The target is a core-binding (CB) domain-containing protein from Pseudomonadota.

Target sequence, possibly a single domain of the protein: METNTTSAPPKKRLDQVRDKIRFKHYGLSTEDTDVSWIKQFILFNAKRHPTKMGAAEVERFLTYLATERHVSSSTQNQALSAILFLYRDVLAVQWPWLDGMVELRRSSAV

Starting antibody Fv, numbered sequentially along each chain: VH: EVQLVQSGAEVKKPGESLKISCKGSGYTFTDYSIGWVRQMPGKGLEWMGMIYADFNVRYYSEKFKVQVTISADKSISTAYLQWSSLKASDTAMYYCARDIDEDGIGYEYWGQGTLVTVSS VL: DIVMTQTPLSLSVTPGQPASISCRSSQSLSLSLGYRPLHWYLQKPGQSPQLLIYEVSNRASGVPDRFSGSGSGTDFTLKISRVEAEDVGVYYCMQDEDGVATFGQGTKVEIK

This is the structural model for those sequences.
Amino acid sequence: METNTTSAPPKKRLDQVRDKIRFKHYGLSTEDTDVSWIKQFILFNAKRHPTKMGAAEVERFLTYLATERHVSSSTQNQALSAILFLYRDVLAVQWPWLDGMVELRRSSAV
Amino acid sequence: EVQLVQSGAEVKKPGESLKISCKGSGYTFTDYSIGWVRQMPGKGLEWMGMIYADFNVRYYSEKFKVQVTISADKSISTAYLQWSSLKASDTAMYYCARDIDEDGIGYEYWGQGTLVTVSS
Amino acid sequence: DIVMTQTPLSLSVTPGQPASISCRSSQSLSLSLGYRPLHWYLQKPGQSPQLLIYEVSNRASGVPDRFSGSGSGTDFTLKISRVEAEDVGVYYCMQDEDGVATFGQGTKVEIK
């Protein structure tokens, strides 16, 4: 097994997401939906690396979806779930602000 | 094939307004950003800013932040660079460029350039 | 903004000989998620810039394999293994970490 060393070719952010979705054996519809939301989140934040973003960036994106795109709370929760997948499963990080976002989703108050 | 076609050369006087355009074709315009790059005569490339048309999200270099406005009309796949009051120092070639892909940054496709000349 | 410094600013090369251009960033460029925000462009005389190398070491479509890129952290290099007459122009590195891009000053490559 190859290690995550600097000698390995880097994978693009969206390809890493696709790999993780396929590894978990999710359907193609789930892959497209989550990749689309993660792409939109990254593009909304000028392609900044997700490790340099936090709760404020996520909240701003979700607010944009509600106020400018007029999406439903259900759609906001889909977007939030995809973003949480990016951090928890793809980046494999357990940052405190992520737990706050999980609680926000459960309260239906996004 | 992907193409970025810019509006034609402009000759203006100081104080006049100007809006130049960059029309993208051969791809889904809203999936990519459009950046603007200035090249003053005999000088290097300077990144000015960019726009993601789907979100109307704009980012500017600090140098250009108050000097120009970047905008887009996604219904006609066109990005714009605009000055409210041109200065002689705005004389330059202006390029638009599209990033590599949905995830990558860097400019893979470039417009042909729009020469803007500002003189008394 | 991150400052990109290229050396040399001008390079005169005998055809068929190698060339090397250095690009140094004012701060280390991130590799989070394997993204490498350093790219190289060539502007031939009278033309728009064209992408040569993206993400440090990946050749753009149609770019000959005599062009290669390498580097990490603050230090990046573009190499041309055998310079040809068609390689004349100005080479720029560009960083775009955090969505705000900056170009190096450019390196003019000429044939002597």

All structures and binding outcomes here are computed predictions, and none comes from measurement.

## Round 1: heavy Ser33 to Tyr

Think of heavy Ser33 to Tyr as a large upgrade to predicted binding over the starting design. The serine, in CDR-H1, has no stable contact with the target. Tyrosine lies against target Leu43, Ala46 and Lys47, where a helix runs into a loop, and hydrogen bonds to the backbone of Leu43 and Ala46. Nearby, heavy Asp54 gains a salt bridge and a backbone hydrogen bond to target Arg69. The ring probably fills space that serine leaves empty while bringing a hydroxyl within reach of the target backbone. This variant becomes the working design.

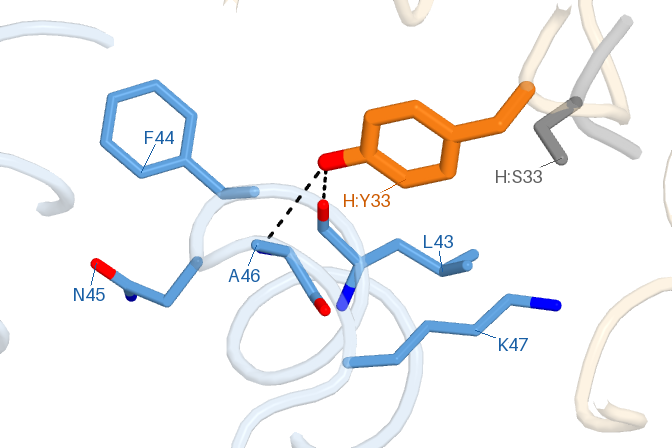
Heavy Ser33 (gray) to Tyr (orange), with target residues Leu43 through Lys47 in blue. The close-ups each come from a single predicted structure, whose polar contacts are dashed; only those that persist from model to model count as bonds in the text.

## Round 2: heavy Tyr33 to Met

The predicted effect of heavy Tyr33 to Met is that binding gets weaker. Methionine still touches target Leu43 and Lys47, but gives up Ala46 and the hydrogen bonds to the backbone. The binder also shifts on the target, and the salt bridge to target Lys39 passes from heavy Glu102 to heavy Asp31. Flexible hydrophobic bulk seems only a partial substitute for a ring with a polar group, and tyrosine stays.

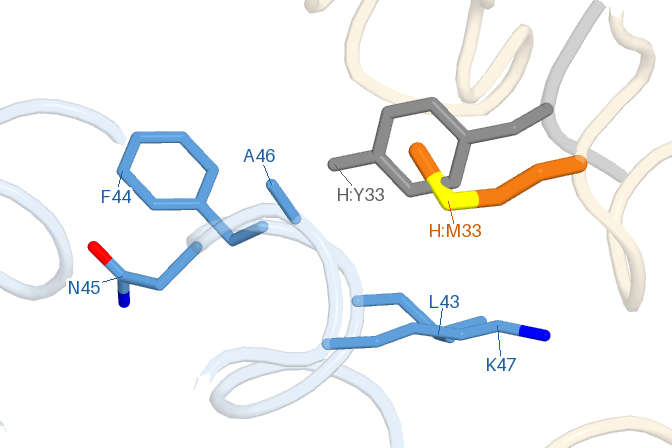
Heavy Tyr33 to Met, beside target Leu43, Ala46 and Lys47.

## Round 3: heavy Phe55 to Pro

With heavy Phe55 to Pro, the binder is predicted to hold the target far less firmly. This CDR-H2 phenylalanine rests on a largely hydrophobic helical surface formed by target Gln40, Leu43, Phe44 and Tyr64. The proline variant cannot be placed reliably on the target, so its contacts are unknown. Losing the aromatic ring and constraining the loop backbone could each contribute. The working design keeps phenylalanine.

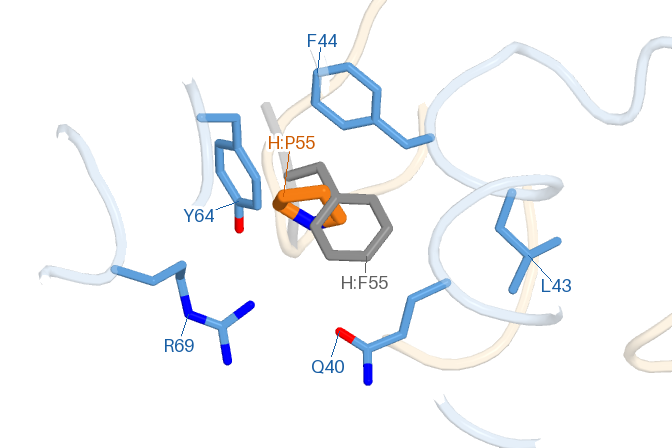
Heavy Phe55 to Pro, with target Gln40, Leu43, Phe44, Tyr64 and Arg69.

## Round 4: heavy Gly104 to Phe

Carrying heavy Gly104 to Phe, the modelled complex appears less stable than that of the working design. The backbone hydrogen bond from this CDR-H3 position to target Lys47 survives, and the new ring adds contact with target Lys12, so the contacts do not explain the decline. Glycine may permit a loop shape that a bulky residue strains, and it is retained.

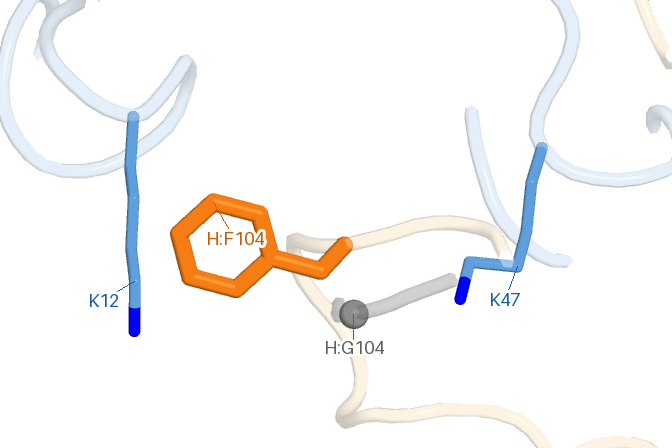
Heavy Gly104 to Phe, near target Lys12 and Lys47.

## Round 5: light Ser32 to Leu

With light Ser32 to Leu, the binder is expected to bind about as tightly as before. Serine, in CDR-L1, makes a backbone hydrogen bond to target His49. Leucine instead leans against target His49 and Thr51, while neighbouring light Leu33 loses touch with that histidine. The new packing plausibly offsets what is lost, and the swap is not adopted.

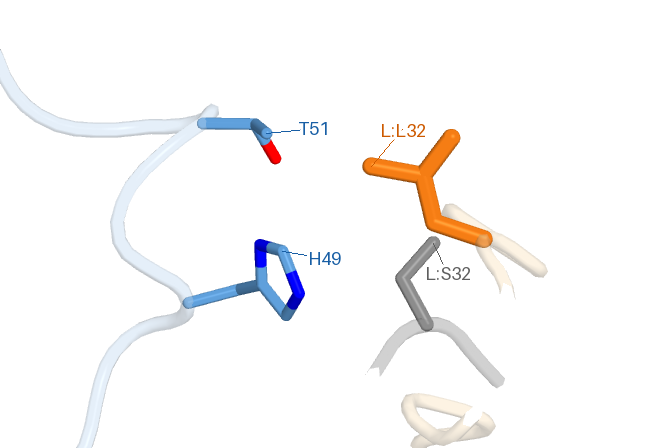
Light Ser32 to Leu, next to target His49 and Thr51.

## Round 6: light Tyr35 to Gln

Think of light Tyr35 to Gln as a roughly neutral swap for predicted binding. The CDR-L1 tyrosine sits against target Arg13, whereas glutamine only grazes target Arg13, Lys47 and His49. That this packing can go at little cost suggests that tyrosine contributes little here. The working design is unchanged.

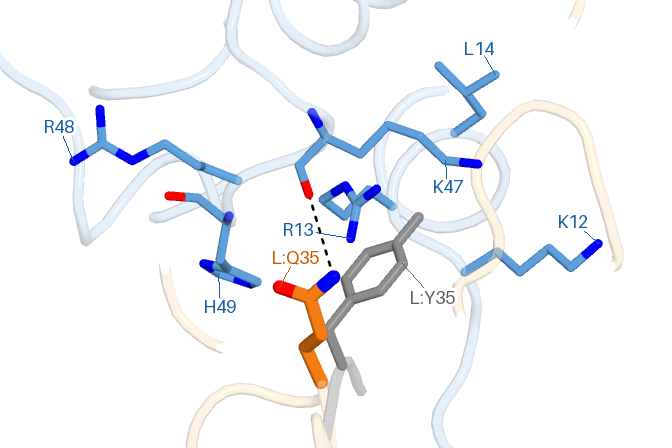
Light Tyr35 to Gln, with target residues including Arg13, Lys47 and His49.

## Round 7: heavy Asp54 to Gly

The expected effect of heavy Asp54 to Gly is that binding gets neither appreciably stronger nor weaker. The CDR-H2 aspartate forms a salt bridge and a backbone hydrogen bond with target Arg69, and glycine leaves just a faint contact with target Tyr64. Salt bridges often repay little more than the cost of stripping water from their charges, which may be the case here. Aspartate remains in place.

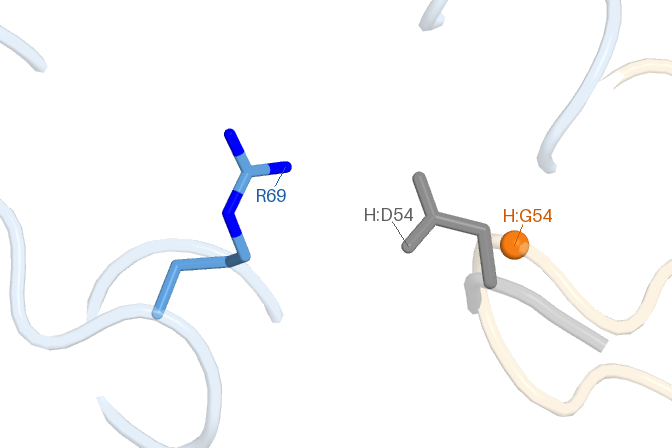
Heavy Asp54 to Gly, shown with target Arg69.

## Round 8: heavy Tyr33 to His

With heavy Tyr33 to His, the modelled binder holds the target about as firmly as the working design does. Histidine preserves the packing against target Leu43, Ala46 and Lys47 and the hydrogen bond to the Leu43 backbone, though not the one to Ala46. Several surrounding contacts rearrange as they do with methionine, so those changes alone are unlikely to explain the methionine result. What histidine shares with tyrosine, a flat ring able to donate a hydrogen bond, seems to be the useful feature. Tyrosine is kept.

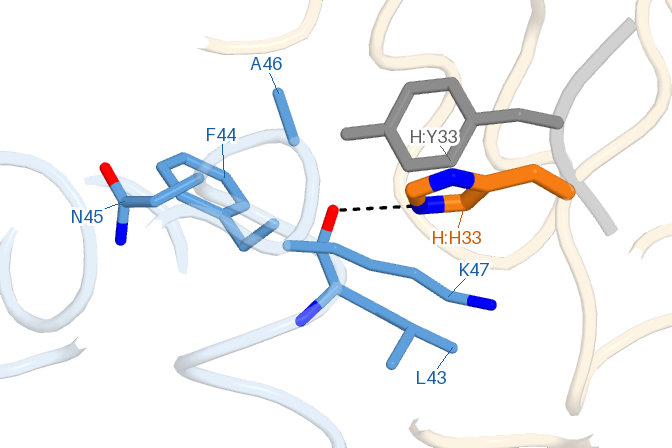
Heavy Tyr33 to His, alongside target Leu43, Ala46 and Lys47.

## Round 9: light Arg36 to Lys

Carrying light Arg36 to Lys, the computed complex appears about as stable as before. This CDR-L1 arginine only brushes target Pro10, and lysine makes no lasting contact. Light Leu33 loses its backbone hydrogen bond to target Gln16 without evident cost. The swap conserves charge at the rim of the interface, which probably accounts for the tolerance. It is not carried forward.

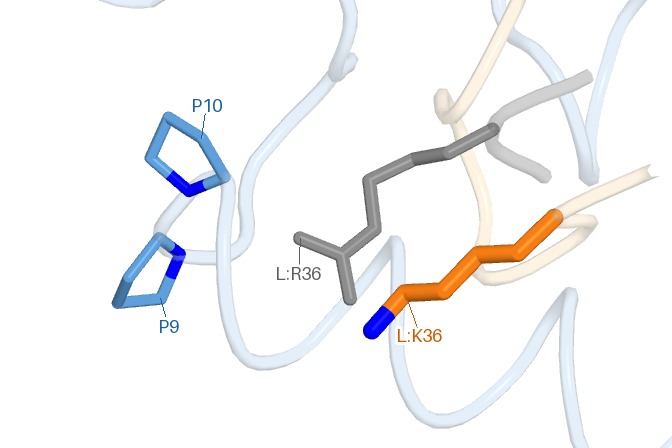
Light Arg36 to Lys, near target Pro9 and Pro10.

## Round 10: heavy Tyr59 to His

With heavy Tyr59 to His, the binder is expected to bind less tightly. The CDR-H2 tyrosine covers target Asn45 and Ala46 and hydrogen bonds to the backbone of target Phe44. Histidine retains only the Ala46 contact, apparently being too short to span this stretch. Heavy Asp54 also lets go of target Arg69, although round 7 suggests that this matters little. Tyrosine stays.

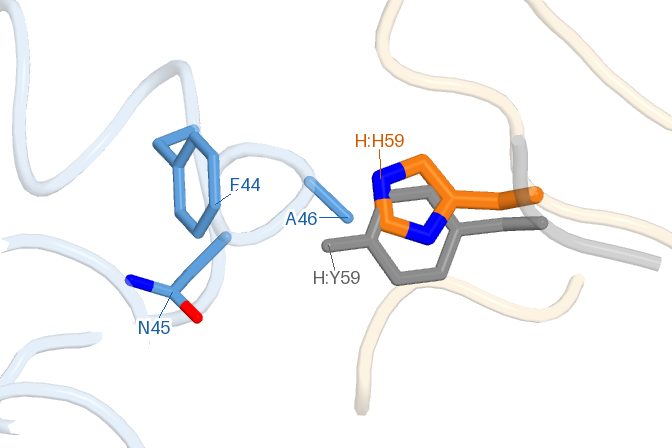
Heavy Tyr59 to His, with target Phe44, Asn45 and Ala46.

## Round 11: heavy Tyr52 to Met

Think of heavy Tyr52 to Met as a downgrade to predicted binding. Either side chain at this CDR-H2 position meets target Leu43, so the contacts leave the difference unexplained. A rigid ring may present a better surface, or support the loop better, than a flexible chain. The swap is set aside.

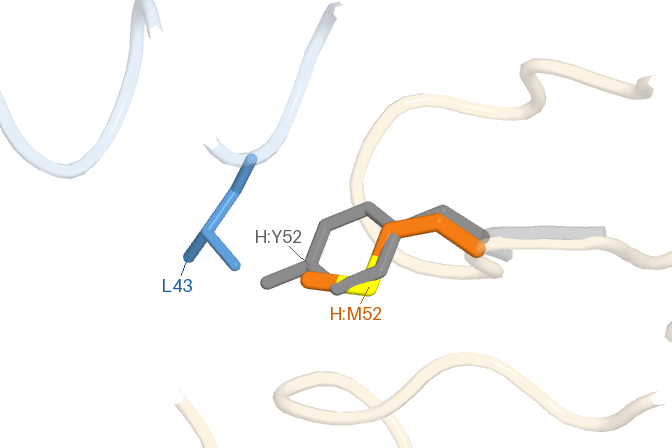
Heavy Tyr52 to Met, beside target Leu43.

## Round 12: light Tyr35 to Ile

The computed effect of light Tyr35 to Ile is that binding stays about the same. Isoleucine exchanges the tyrosine's contact with target Arg13 for contact with target His49, and heavy Tyr33 no longer packs against target Leu43. As with glutamine, one limited contact seems about as useful as another here. The working design does not change.

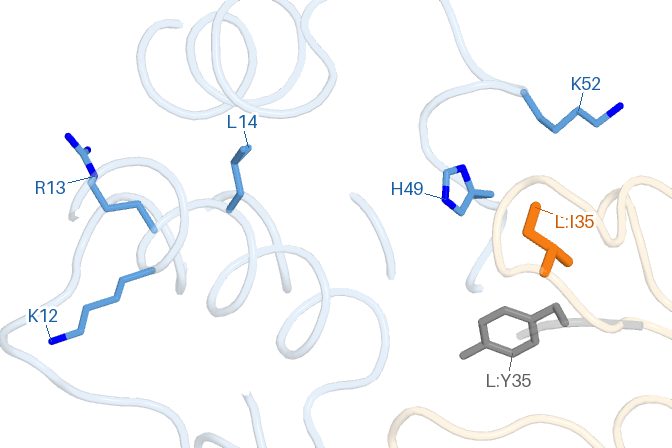
Light Tyr35 to Ile, with target residues including Arg13, His49 and Lys52.

## Round 13: heavy Tyr33 to Val

With heavy Tyr33 to Val, the binder is predicted to hold the target much less firmly. Valine reaches only target Lys47, forfeiting the packing and hydrogen bonds at target Leu43 and Ala46. The series suggests that reach and hydrogen bonding both count: short serine and valine fare poorly, the longer methionine loses less, and the polar rings do best. Tyrosine is retained.

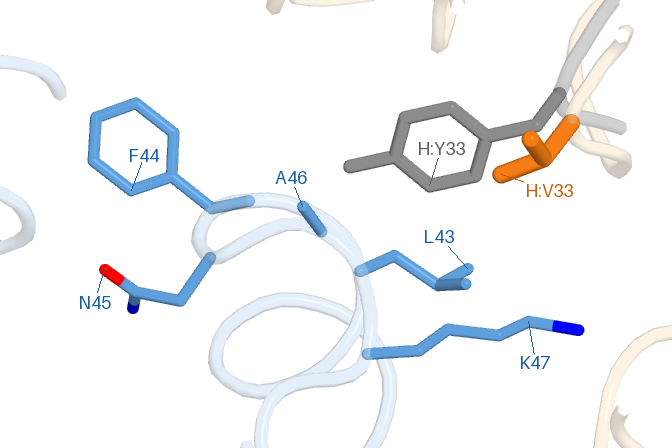
Heavy Tyr33 to Val, shown with target Leu43 through Lys47.

## Round 14: light Tyr35 to Trp

Carrying light Tyr35 to Trp, the modelled complex appears more stable than that of the working design. Tryptophan keeps the contact with target Arg13, extends to target Ile42, Arg48, His49 and Pro50, and hydrogen bonds to the backbone of target Lys47. Heavy Ile105 also settles against target Arg13. The broad indole seems to bridge target segments that tyrosine, glutamine and isoleucine cannot engage well at once. The swap joins heavy Tyr33 in the working design.

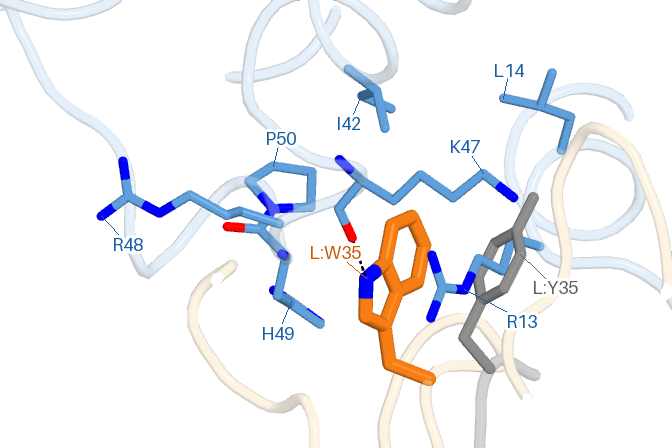
Light Tyr35 to Trp, among target Arg13, Ile42 and Lys47 through Pro50.

## Round 15: heavy Tyr52 to Thr

With heavy Tyr52 to Thr, the binder is expected to bind less tightly. Threonine loses the contact with target Leu43 and finds no steady replacement, and heavy Asp103 drops its backbone hydrogen bond to target Arg13. Since methionine keeps the Leu43 contact and also falls short, the shape of the ring probably matters as well as its reach. Tyrosine remains.

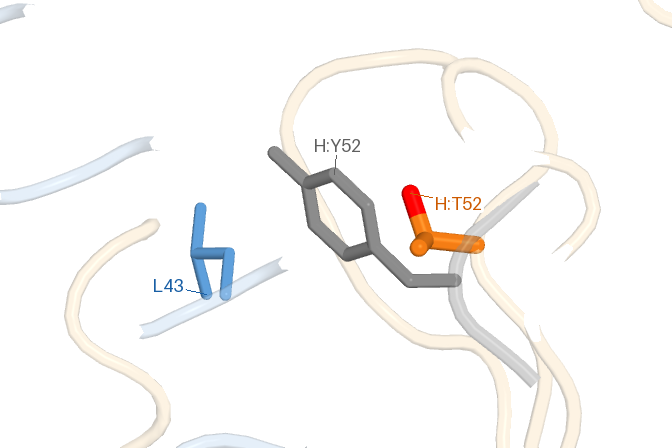
Heavy Tyr52 to Thr, with target Leu43.

## Round 16: light Glu97 to Leu

Think of light Glu97 to Leu as an upgrade to predicted binding. The CDR-L3 glutamate lies against target Lys52 and forms a salt bridge with it, while leucine keeps only the packing. Elsewhere, light Asp96 gains a salt bridge to target Arg13, and heavy Asp103 trades its hydrogen bond with target Arg13 for one to the backbone of target Leu14. Light Trp35 loses its hydrogen bond to target Lys47, and light Leu33 its contact with target Pro50. Leucine may suit the hydrocarbon stem of the lysine, though the benefit could also come from these rearrangements. The swap is adopted.

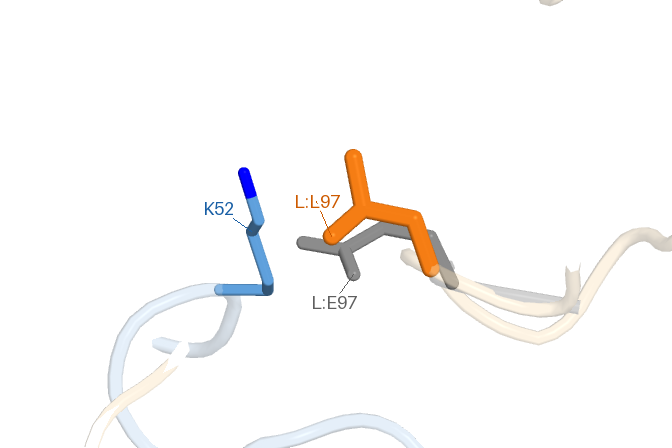
Light Glu97 to Leu, next to target Lys52.

## The resulting design and its interface

The best design overall combines heavy Ser33 to Tyr, light Tyr35 to Trp and light Glu97 to Leu. Its predicted binding is far better than that of the starting design, and its interface is modelled with confidence.

Final sequence: VH: EVQLVQSGAEVKKPGESLKISCKGSGYTFTDYYIGWVRQMPGKGLEWMGMIYADFNVRYYSEKFKVQVTISADKSISTAYLQWSSLKASDTAMYYCARDIDEDGIGYEYWGQGTLVTVSS VL: DIVMTQTPLSLSVTPGQPASISCRSSQSLSLSLGWRPLHWYLQKPGQSPQLLIYEVSNRASGVPDRFSGSGSGTDFTLKISRVEAEDVGVYYCMQDLDGVATFGQGTKVEIK

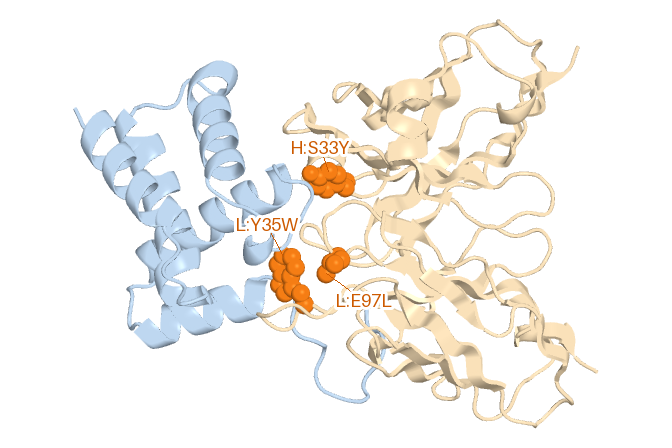
The whole final complex, with the target in pale blue, the binder in pale orange and the side chains that differ from the start as orange spheres.

The predictions favor a cluster of heavy-chain aromatics around target Leu43 through Lys47. Heavy position 33 does best with a ring that hydrogen bonds to the target backbone, either tyrosine or histidine. Phenylalanine at heavy 55 covers the adjoining helical surface, and tyrosine outperforms the replacements tried at heavy 52 and 59. On the light chain, the predictions favor tryptophan at 35, spanning target Arg13 and the loop around target His49, and leucine over glutamate at 97, against target Lys52.

Acidic binder residues pair with target Lys12, Arg13, Lys39, Lys47 and Arg48, but these pairings are untested, and a salt bridge alone is no guarantee of value: those at heavy 54 and light 97 can go without a predicted penalty. Light 32 and 36 also tolerate the swaps tried. The predictions argue against short or flexible side chains at heavy 33 and 52, histidine at heavy 59, proline at heavy 55, and a bulky ring in place of heavy Gly104.